Scientist: This site on a Bacillota shikimate kinase mixes greasy helical side chains with charged neighbours and backbone groups that water can satisfy. How does a nanobody compete for such a surface?

The target is: MNKNIVLIGMPGCGKSTLSKIMAKRLNKPVIDMDDYIESHEEKTIKEMFDISEAFFRDVESKYSILLGELNSHIIATGGGIVKRKENITNLKKNSVIVFINRPVDDIVGDIDVRTRPLLSKGVEAVYSLYNERIHLYKGYCDIEINNVGEIQKVADLIIEKVQLYKVENNQ

The starting nanobody is: EVQLVESGGGLVQPGRSLTLSCAASGSFYSDKLMGWYRQAPGKQRELVAAIARGLTLYADSVKGRFTISRDNAKNSIYLQMNSLRPEDTALYYCARQNLKDKSRQYWGQGTQVTVSS

This is the structural model for those sequences.
């Protein structure tokens, strides 16, 4: 089976860290979608948001088409990938979608606001963003994982759940 | 609500066999993802075997020795454990998994398997 593993979830939920751990364990290539976009657009995410959020979302949707054609990659997405259903449709073409659910209080404790434009408005913005998006993450995912405890064990659990998903779905 | 009842555990000598059974309450469709897990003292619970629609998955440590099977008429799954080793000693749990919704995951109370001379 050549499906990608796509991680979705709140900014700060651990997608980037978990994707790297999983890539090493599974011996698979990894893409951080925000890094990929910045590299190919030669603009930072912040610079794109400074033009407008809609500008960045249009760019993000373009790359969802491209990355959705990949095989056997581990792909960490931006927290807002779920704001447009078309992004999820594009990615699901050849991917298992995993929601990384990290408790909001843990996310707040670890905020690095310089790298997360939507979180730059502080703690209240994190809770507001969570309330806005939680139903989208749950609705679009194939697998939900709670990111609590030791990160290495969370990665092991994701890998196990992906194996179970393949059994359930004849893949 | 689903209730899962395991049976068949016990004390056995290395190299012998056991069959674990798990009966589910109510009628299950044959397509549900079911599995056996185990937890040894001081270790995390680990997946042993899973089954859905006749497709199976085994932990590497038990491949070739354990076989999971399903009997839809009895609403039951089984774990045939051959060539048992002391490291197979654990509390064995039957589970019905749901990969999206933890509130729809169901676990049995467990049955103890002890492999000792």
């Amino acid at each position: 089976m050549n499906k990608n593993i796509v991680l979705i979830g709140m900014p700060g939920c651990g997608k980037s860290t978990l994707s790297k751990i999983m890539a090493k364990r599974l011996n698979k290539p990894v893409i951080d979608m925000d890094d990929y976009i910045e590299s190919h657009e030669e603009k930072t995410i912040k610079e794109m948001f400074d033009i407008s959020e809609a500008f960045f979302r249009d760019v993000e949707s373009k790359y969802s088409i491209l990355l959705g054609e990949l095989n056997s990659h581990i792909i960490a997405t931006g927290g807002g990938i779920v704001k447009r259903k078309e992004n999820i449709t594009n990615l699901k073409k050849n991917s298992v979608i995993v929601f990384i659910n990290r408790p909001v209080d843990d996310i707040v404790g670890d905020i690095d606001v310089r790298t997360r434009p939507l979180l730059s408005k502080g703690v209240e913005a994190v809770y507001s963003l969570y309330n806005e998006r939680i139903h989208l993450y749950k609705g679009y995912c194939d697998i939900e994982i709670n990111n609590v405890g030791e990160i290495q064990k969370v990665a092991d659990l994701i890998i196990e759940k992906v194996q179970l998903y393949k059994v359930e779905n004849n893949q | 609500e689903v209730q899962l009842v395991e049976s068949g555990g016990g004390l056995v000598q290395p190299g012998r066999s056991l069959t674990l059974s798990c009966a589910a309450s109510g009628s299950f469709y044959s397509d549900k993802l079911m599995g056996w897990y185990r937890q040894a003292p001081g270790k995390q619970r680990e997946l042993v075997a899973a089954i859905a629609r006749g497709l199976t998955l085994y932990a590497d440590s038990v491949k070739g020795r354990f076989t999971i099977s399903r009997d839809n008429a009895k609403n039951s799954i089984y774990l045939q454990m051959n060539s048992l080793r002391p490291e197979d000693t654990a509390l064995y749990y039957c589970a019905r998994q749901n990969l999206k919704d933890k509130s729809r995951q169901y676990w049995g109370q467990g049955t103890q398997v002890t492999v000792s001379s």

Colleague: We can compare variants, though every structure and outcome here is computed, not measured. Numbering runs sequentially along each chain, without an antibody scheme, so residues from 138 upward are the target's. Each variant is built on the best design so far, the baseline.

Scientist: Take T to Y at position 56, in CDR2, where threonine grazes target V167. Is predicted binding improved or worsened?

Colleague: Greatly worsened. No reliable bound arrangement emerges, so a lack of room for the ring is only an inference.

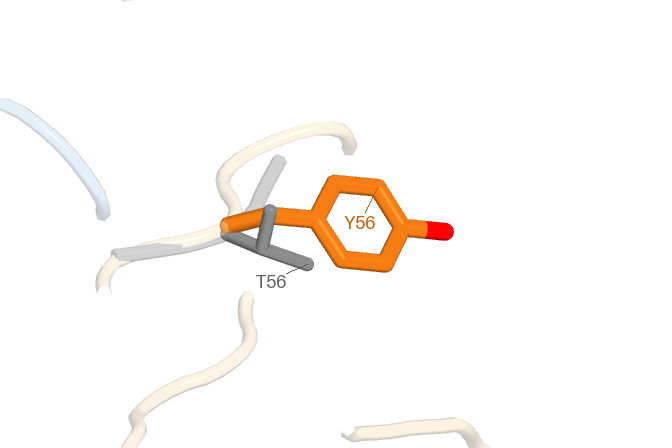
T to Y at position 56 on the baseline pose, old side chain gray and new orange, with no target residue (blue elsewhere) near enough to draw. In every panel, a dashed line is a polar contact in that particular model; only those that persist from model to model count as bonds in the text.

Scientist: Binder L33, in CDR1, rests against target L164 and E168. Is L to K at position 33 enhancing, neutral or detrimental?

Colleague: Predicted to be strongly detrimental, with no dependable docking. Burying a charge against L164 is probably costly.

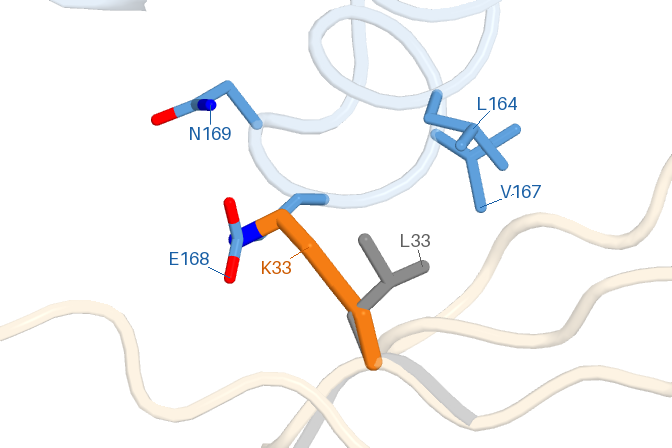
L to K at position 33 on the baseline pose, with target L164 and E168.

Scientist: Binder K100, in CDR3, hydrogen-bonds to the backbone of target G139 and C141. Does K to L at position 100 gain binding?

Colleague: No, it loses heavily in prediction, and its placement becomes uncertain. Leucine's side chain cannot donate those bonds, which likely matters.

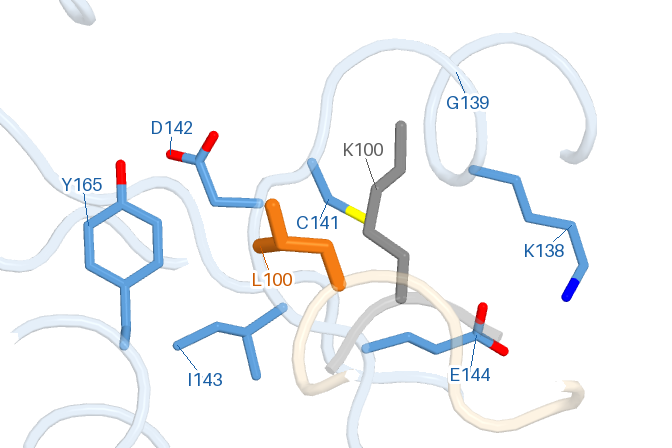
K to L at position 100 on the baseline pose, with target G139 and C141.

Scientist: Combine A to P at position 52, L to I at 55 and L to F at 99. A52 contacts target V167, and L55 contacts N170. L99 nestles among I143, K161, L164 and Y165, pairing backbones with E144. Stronger or weaker?

Colleague: Much weaker as modelled, without a credible complex. Phenylalanine might crowd its pocket, but no swap is isolated.

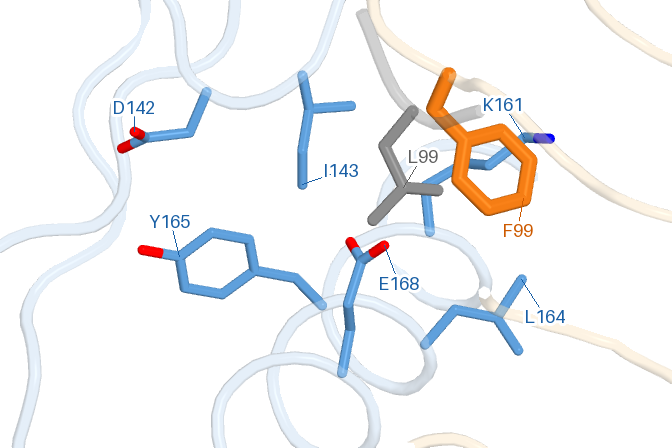
L to F at position 99 on the baseline pose, with target K161, L164 and Y165.

Scientist: How does affinity change with L to N at position 33, I to W at 51 and L to Y at 55? The leucines meet target L164, E168 and N170, while I51 skims V167.

Colleague: Predicted affinity falls sharply, and the docking is unresolved. Lost hydrophobic contact or added bulk could be responsible.

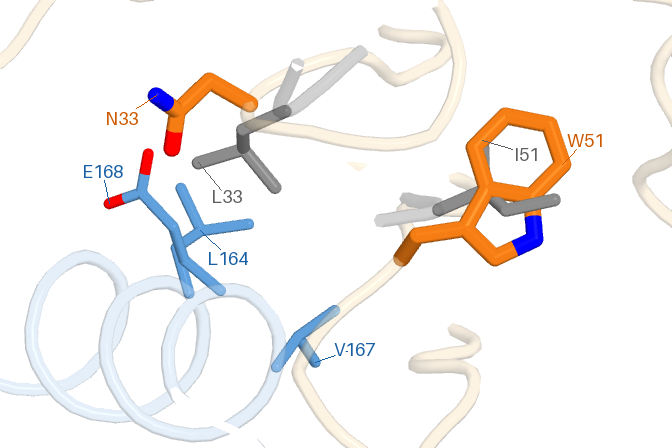
L to N at position 33 and I to W at 51 on the baseline pose, with target L164 and V167.

Scientist: Consider A to Y at position 50, T to W at 56 and L to H at 57. A50 brushes target L164, T56 brushes V167, and L57 lies against Q163 and V167. Is binding tightened or loosened?

Colleague: Greatly loosened, by the look of the prediction, which finds no settled fit. Three rings may be too much against this helix.

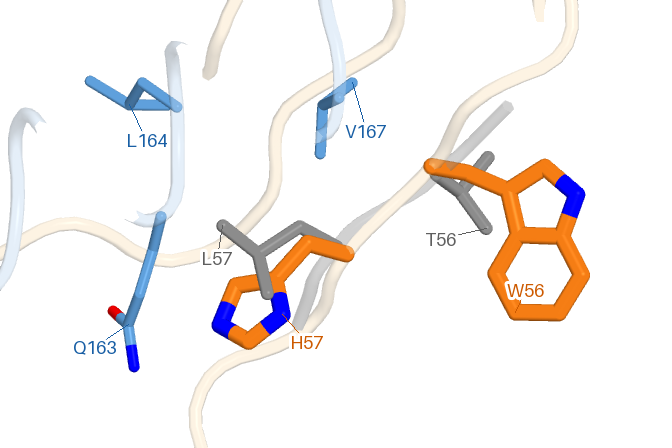
L to H at position 57 and T to W at 56 on the baseline pose, with target Q163 and V167.

Scientist: Is L to R at position 55, where leucine leans on target N170, an improvement or a regression?

Colleague: A large predicted improvement, and the new baseline. R55 hydrogen-bonds to the backbone of V167 and E168 and lies along V167 and N170. Arginine probably suits the exposed carbonyls at the helix's end, outweighing the loss of binder Q97's bond to K161.

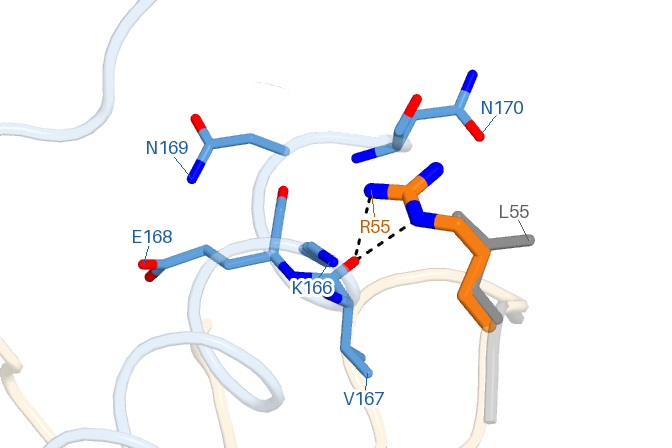
L to R at position 55, with target V167, E168 and N170.

Scientist: How would you classify T to A at position 56, at the fringe of target V167?

Colleague: Neutral in prediction, so the baseline keeps threonine. Alanine also grazes V167, and binder R55 adds a hydrogen bond to N170. Threonine's hydroxyl seems dispensable.

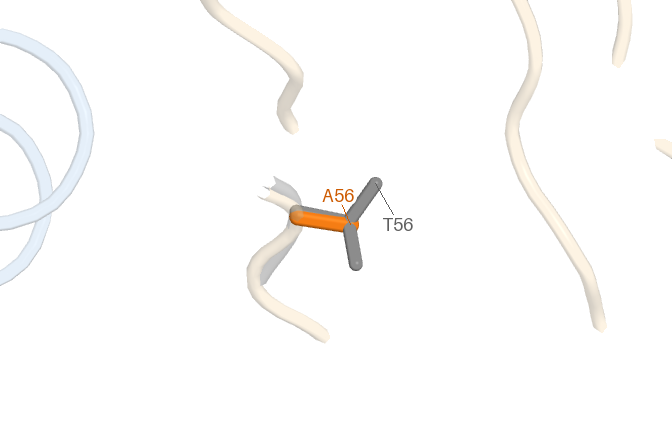
T to A at position 56, with no target residue near enough to draw.

Scientist: Take I to V at position 51, A to S at 52 and L to Y at 99. The first two border target V167, and L99 sits between I143 and the helix. Does this gain binding?

Colleague: No, predicted binding drops steeply. V51 loses contact, S52 touches V167 and E168, and Y99 leaves the pocket to hydrogen-bond with E168. K100 loses its hold on G139 and C141. Despite new contacts from K102 and S103, a displaced CDR3 is a plausible cause.

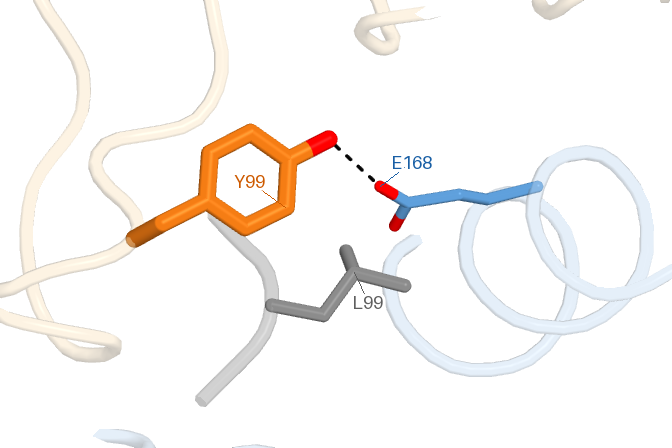
L to Y at position 99 beside target E168, with the old binder laid onto the new pose.

Scientist: And L to R at position 33, against target L164 and E168: stronger or weaker?

Colleague: Far weaker as computed, with no trustworthy placement. As with lysine, nearby E168 apparently cannot compensate for losing leucine.

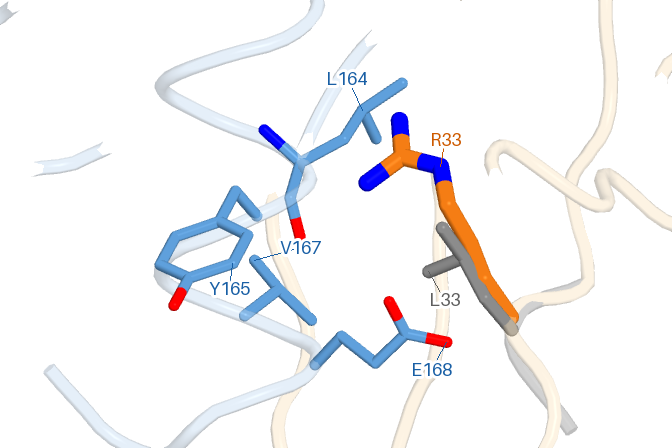
L to R at position 33 on the baseline pose, with target L164 and E168.

Scientist: What happens with R to W at position 55, L to I at 99 and K to E at 102? R55 bonds to the target helix's end, L99 fills its pocket, and K102 skims target N146.

Colleague: Predicted affinity plunges, leaving no convincing complex. Losing arginine's bonds may contribute, but the swaps cannot be separated.

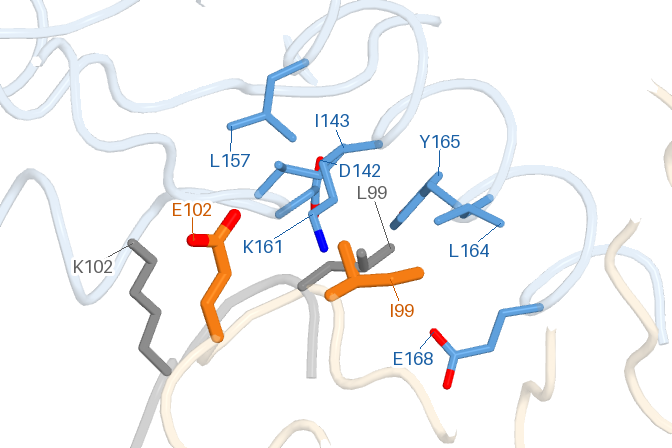
L to I at position 99 and K to E at 102, with target I143, K161 and Y165.

Scientist: Try D to L at position 31, K to P at 100 and Q to D at 105. D31 has no steady partner, K100 holds target G139 and C141, and Q105 brushes K161. Tightened or loosened?

Colleague: Loosened, the prediction suggests. P100 rests on D142, while L31 and D105 make no lasting contact. The missing lysine bond to G139 is one possible cause.

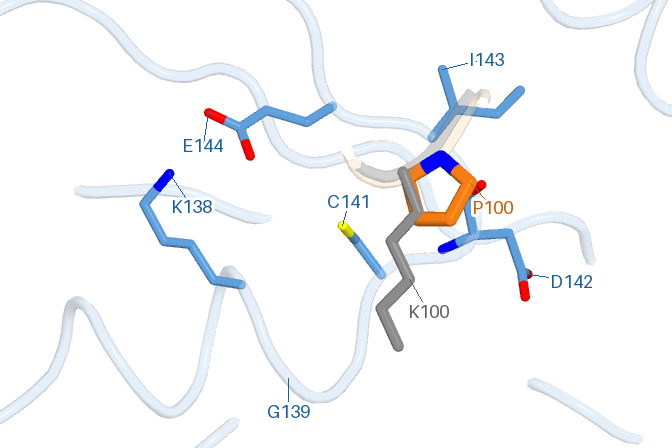
K to P at position 100, with target G139, C141 and D142.

Scientist: Is L to E at position 33, again facing target L164 and E168, an improvement or a regression?

Colleague: A large predicted regression, without a clear binding mode. E168 may repel it, but both charges fare badly here, pointing to a need for nonpolar packing.

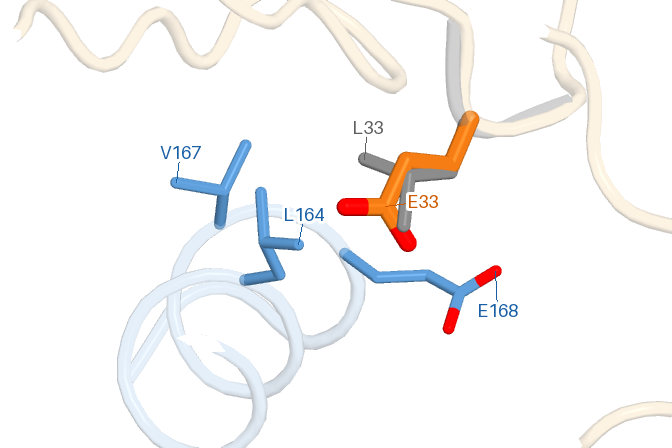
L to E at position 33 on the baseline pose, with target L164 and E168.

Scientist: Classify K to P at position 102, where lysine scarcely reaches target N146.

Colleague: Enhancing, as modelled, and it joins the baseline. P102 sits against E144, while binder Y37 and Q97 gain hydrogen bonds to E160 and K161, though L99 loses contact with I143. Proline may steady CDR3 beside the target strand.

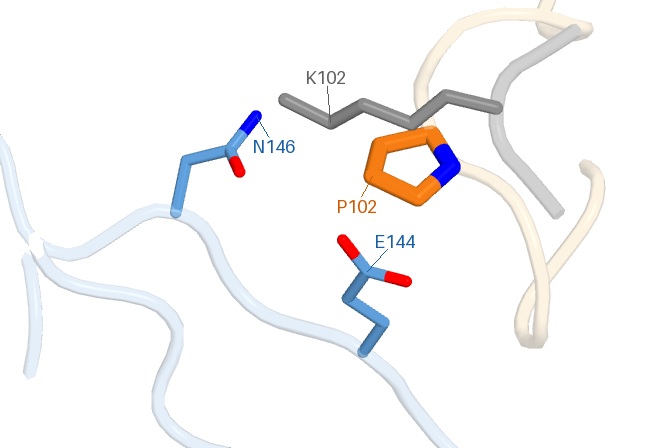
K to P at position 102, with target E144 and N146.

Scientist: Now Y to I at position 29, Q to L at 97 and Q to D at 105. Y29 has no steady contact, both glutamines hydrogen-bond to target K161, and Q97 also touches L164. Does this gain binding?

Colleague: Yes, it gains in prediction, and all three carry forward. I29 stays out of contact, L97 and D105 only graze the target, and K100 adds a bond to K138's backbone. With two bonds to K161 gone, the contacts don't readily explain the gain.

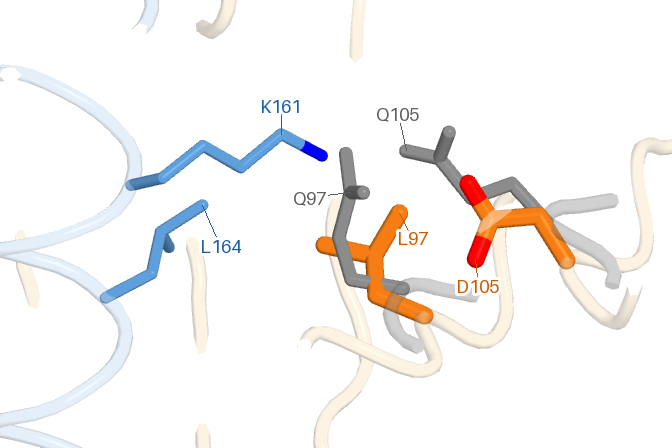
Q to L at position 97 and Q to D at 105, with target K161 and L164.

Scientist: Binder L99 now contacts target K161, L164 and Y165, still pairing with E144. Is L to Y at position 99, alone, stronger or weaker?

Colleague: Much weaker, by prediction. Tyrosine keeps the backbone pairing and hydrogen-bonds to E168 and N169, but gives up K161 and L164. Polar bonds seem a poor trade for leucine's fit.

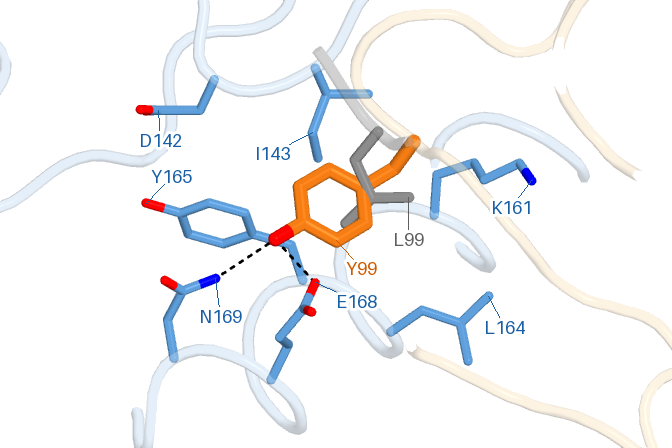
L to Y at position 99, with target Y165, E168 and N169.

Scientist: How does affinity respond to L to D at position 99, in that same pocket?

Colleague: Predicted affinity falls a long way. Aspartate touches Y165 but loses the E144 pairing and sits near E168, which probably repels it.

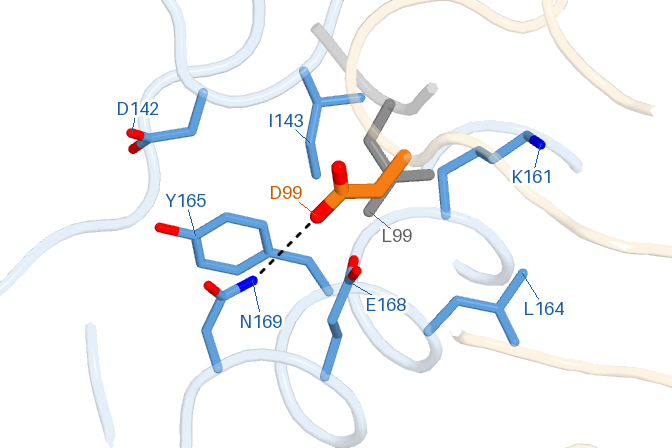
L to D at position 99, with target Y165 and E168.

Scientist: With L to W at position 99, replacing the same leucine, is binding tightened or loosened?

Colleague: Greatly loosened, as computed. Tryptophan keeps leucine's partners and adds I143 and a bond to E168, yet binder L33, A52 and R55 each lose a contact. Its bulk may shift the other loops.

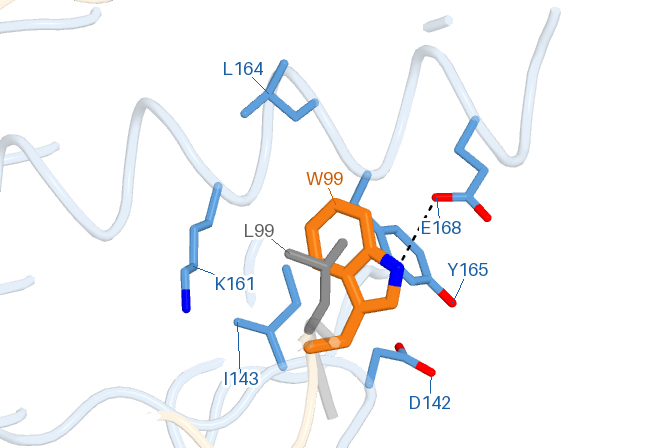
L to W at position 99, with target I143, L164 and E168.

Scientist: Which design ranks highest overall?

Colleague: The one carrying I29, R55, L97, P102 and D105, predicted to bind far better than the start, with a confidently modelled interface: EVQLVESGGGLVQPGRSLTLSCAASGSFISDKLMGWYRQAPGKQRELVAAIARGRTLYADSVKGRFTISRDNAKNSIYLQMNSLRPEDTALYYCARLNLKDPSRDYWGQGTQVTVSS

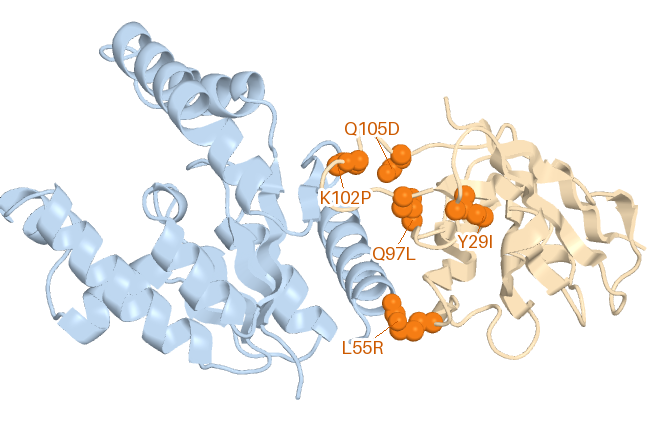
The whole final complex, target pale blue and binder pale orange, with side chains that differ from the start as orange spheres.

Scientist: So what does this target want?

Colleague: The predictions favor compact nonpolar side chains along its helix: binder L33, L47, A52 and L57 around target L164 and V167, and leucine at 99, pairing backbones with E144. At the edges, they favor long hydrogen-bond donors reaching target backbone, R55 at the helix's end and K100 at K138, G139 and C141, plus proline at 102 against E144. I29, L97 and D105 are supported only as a group. They disfavor charge at 33, a large ring at 56, aromatics or aspartate at 99, and giving up the donor at 100.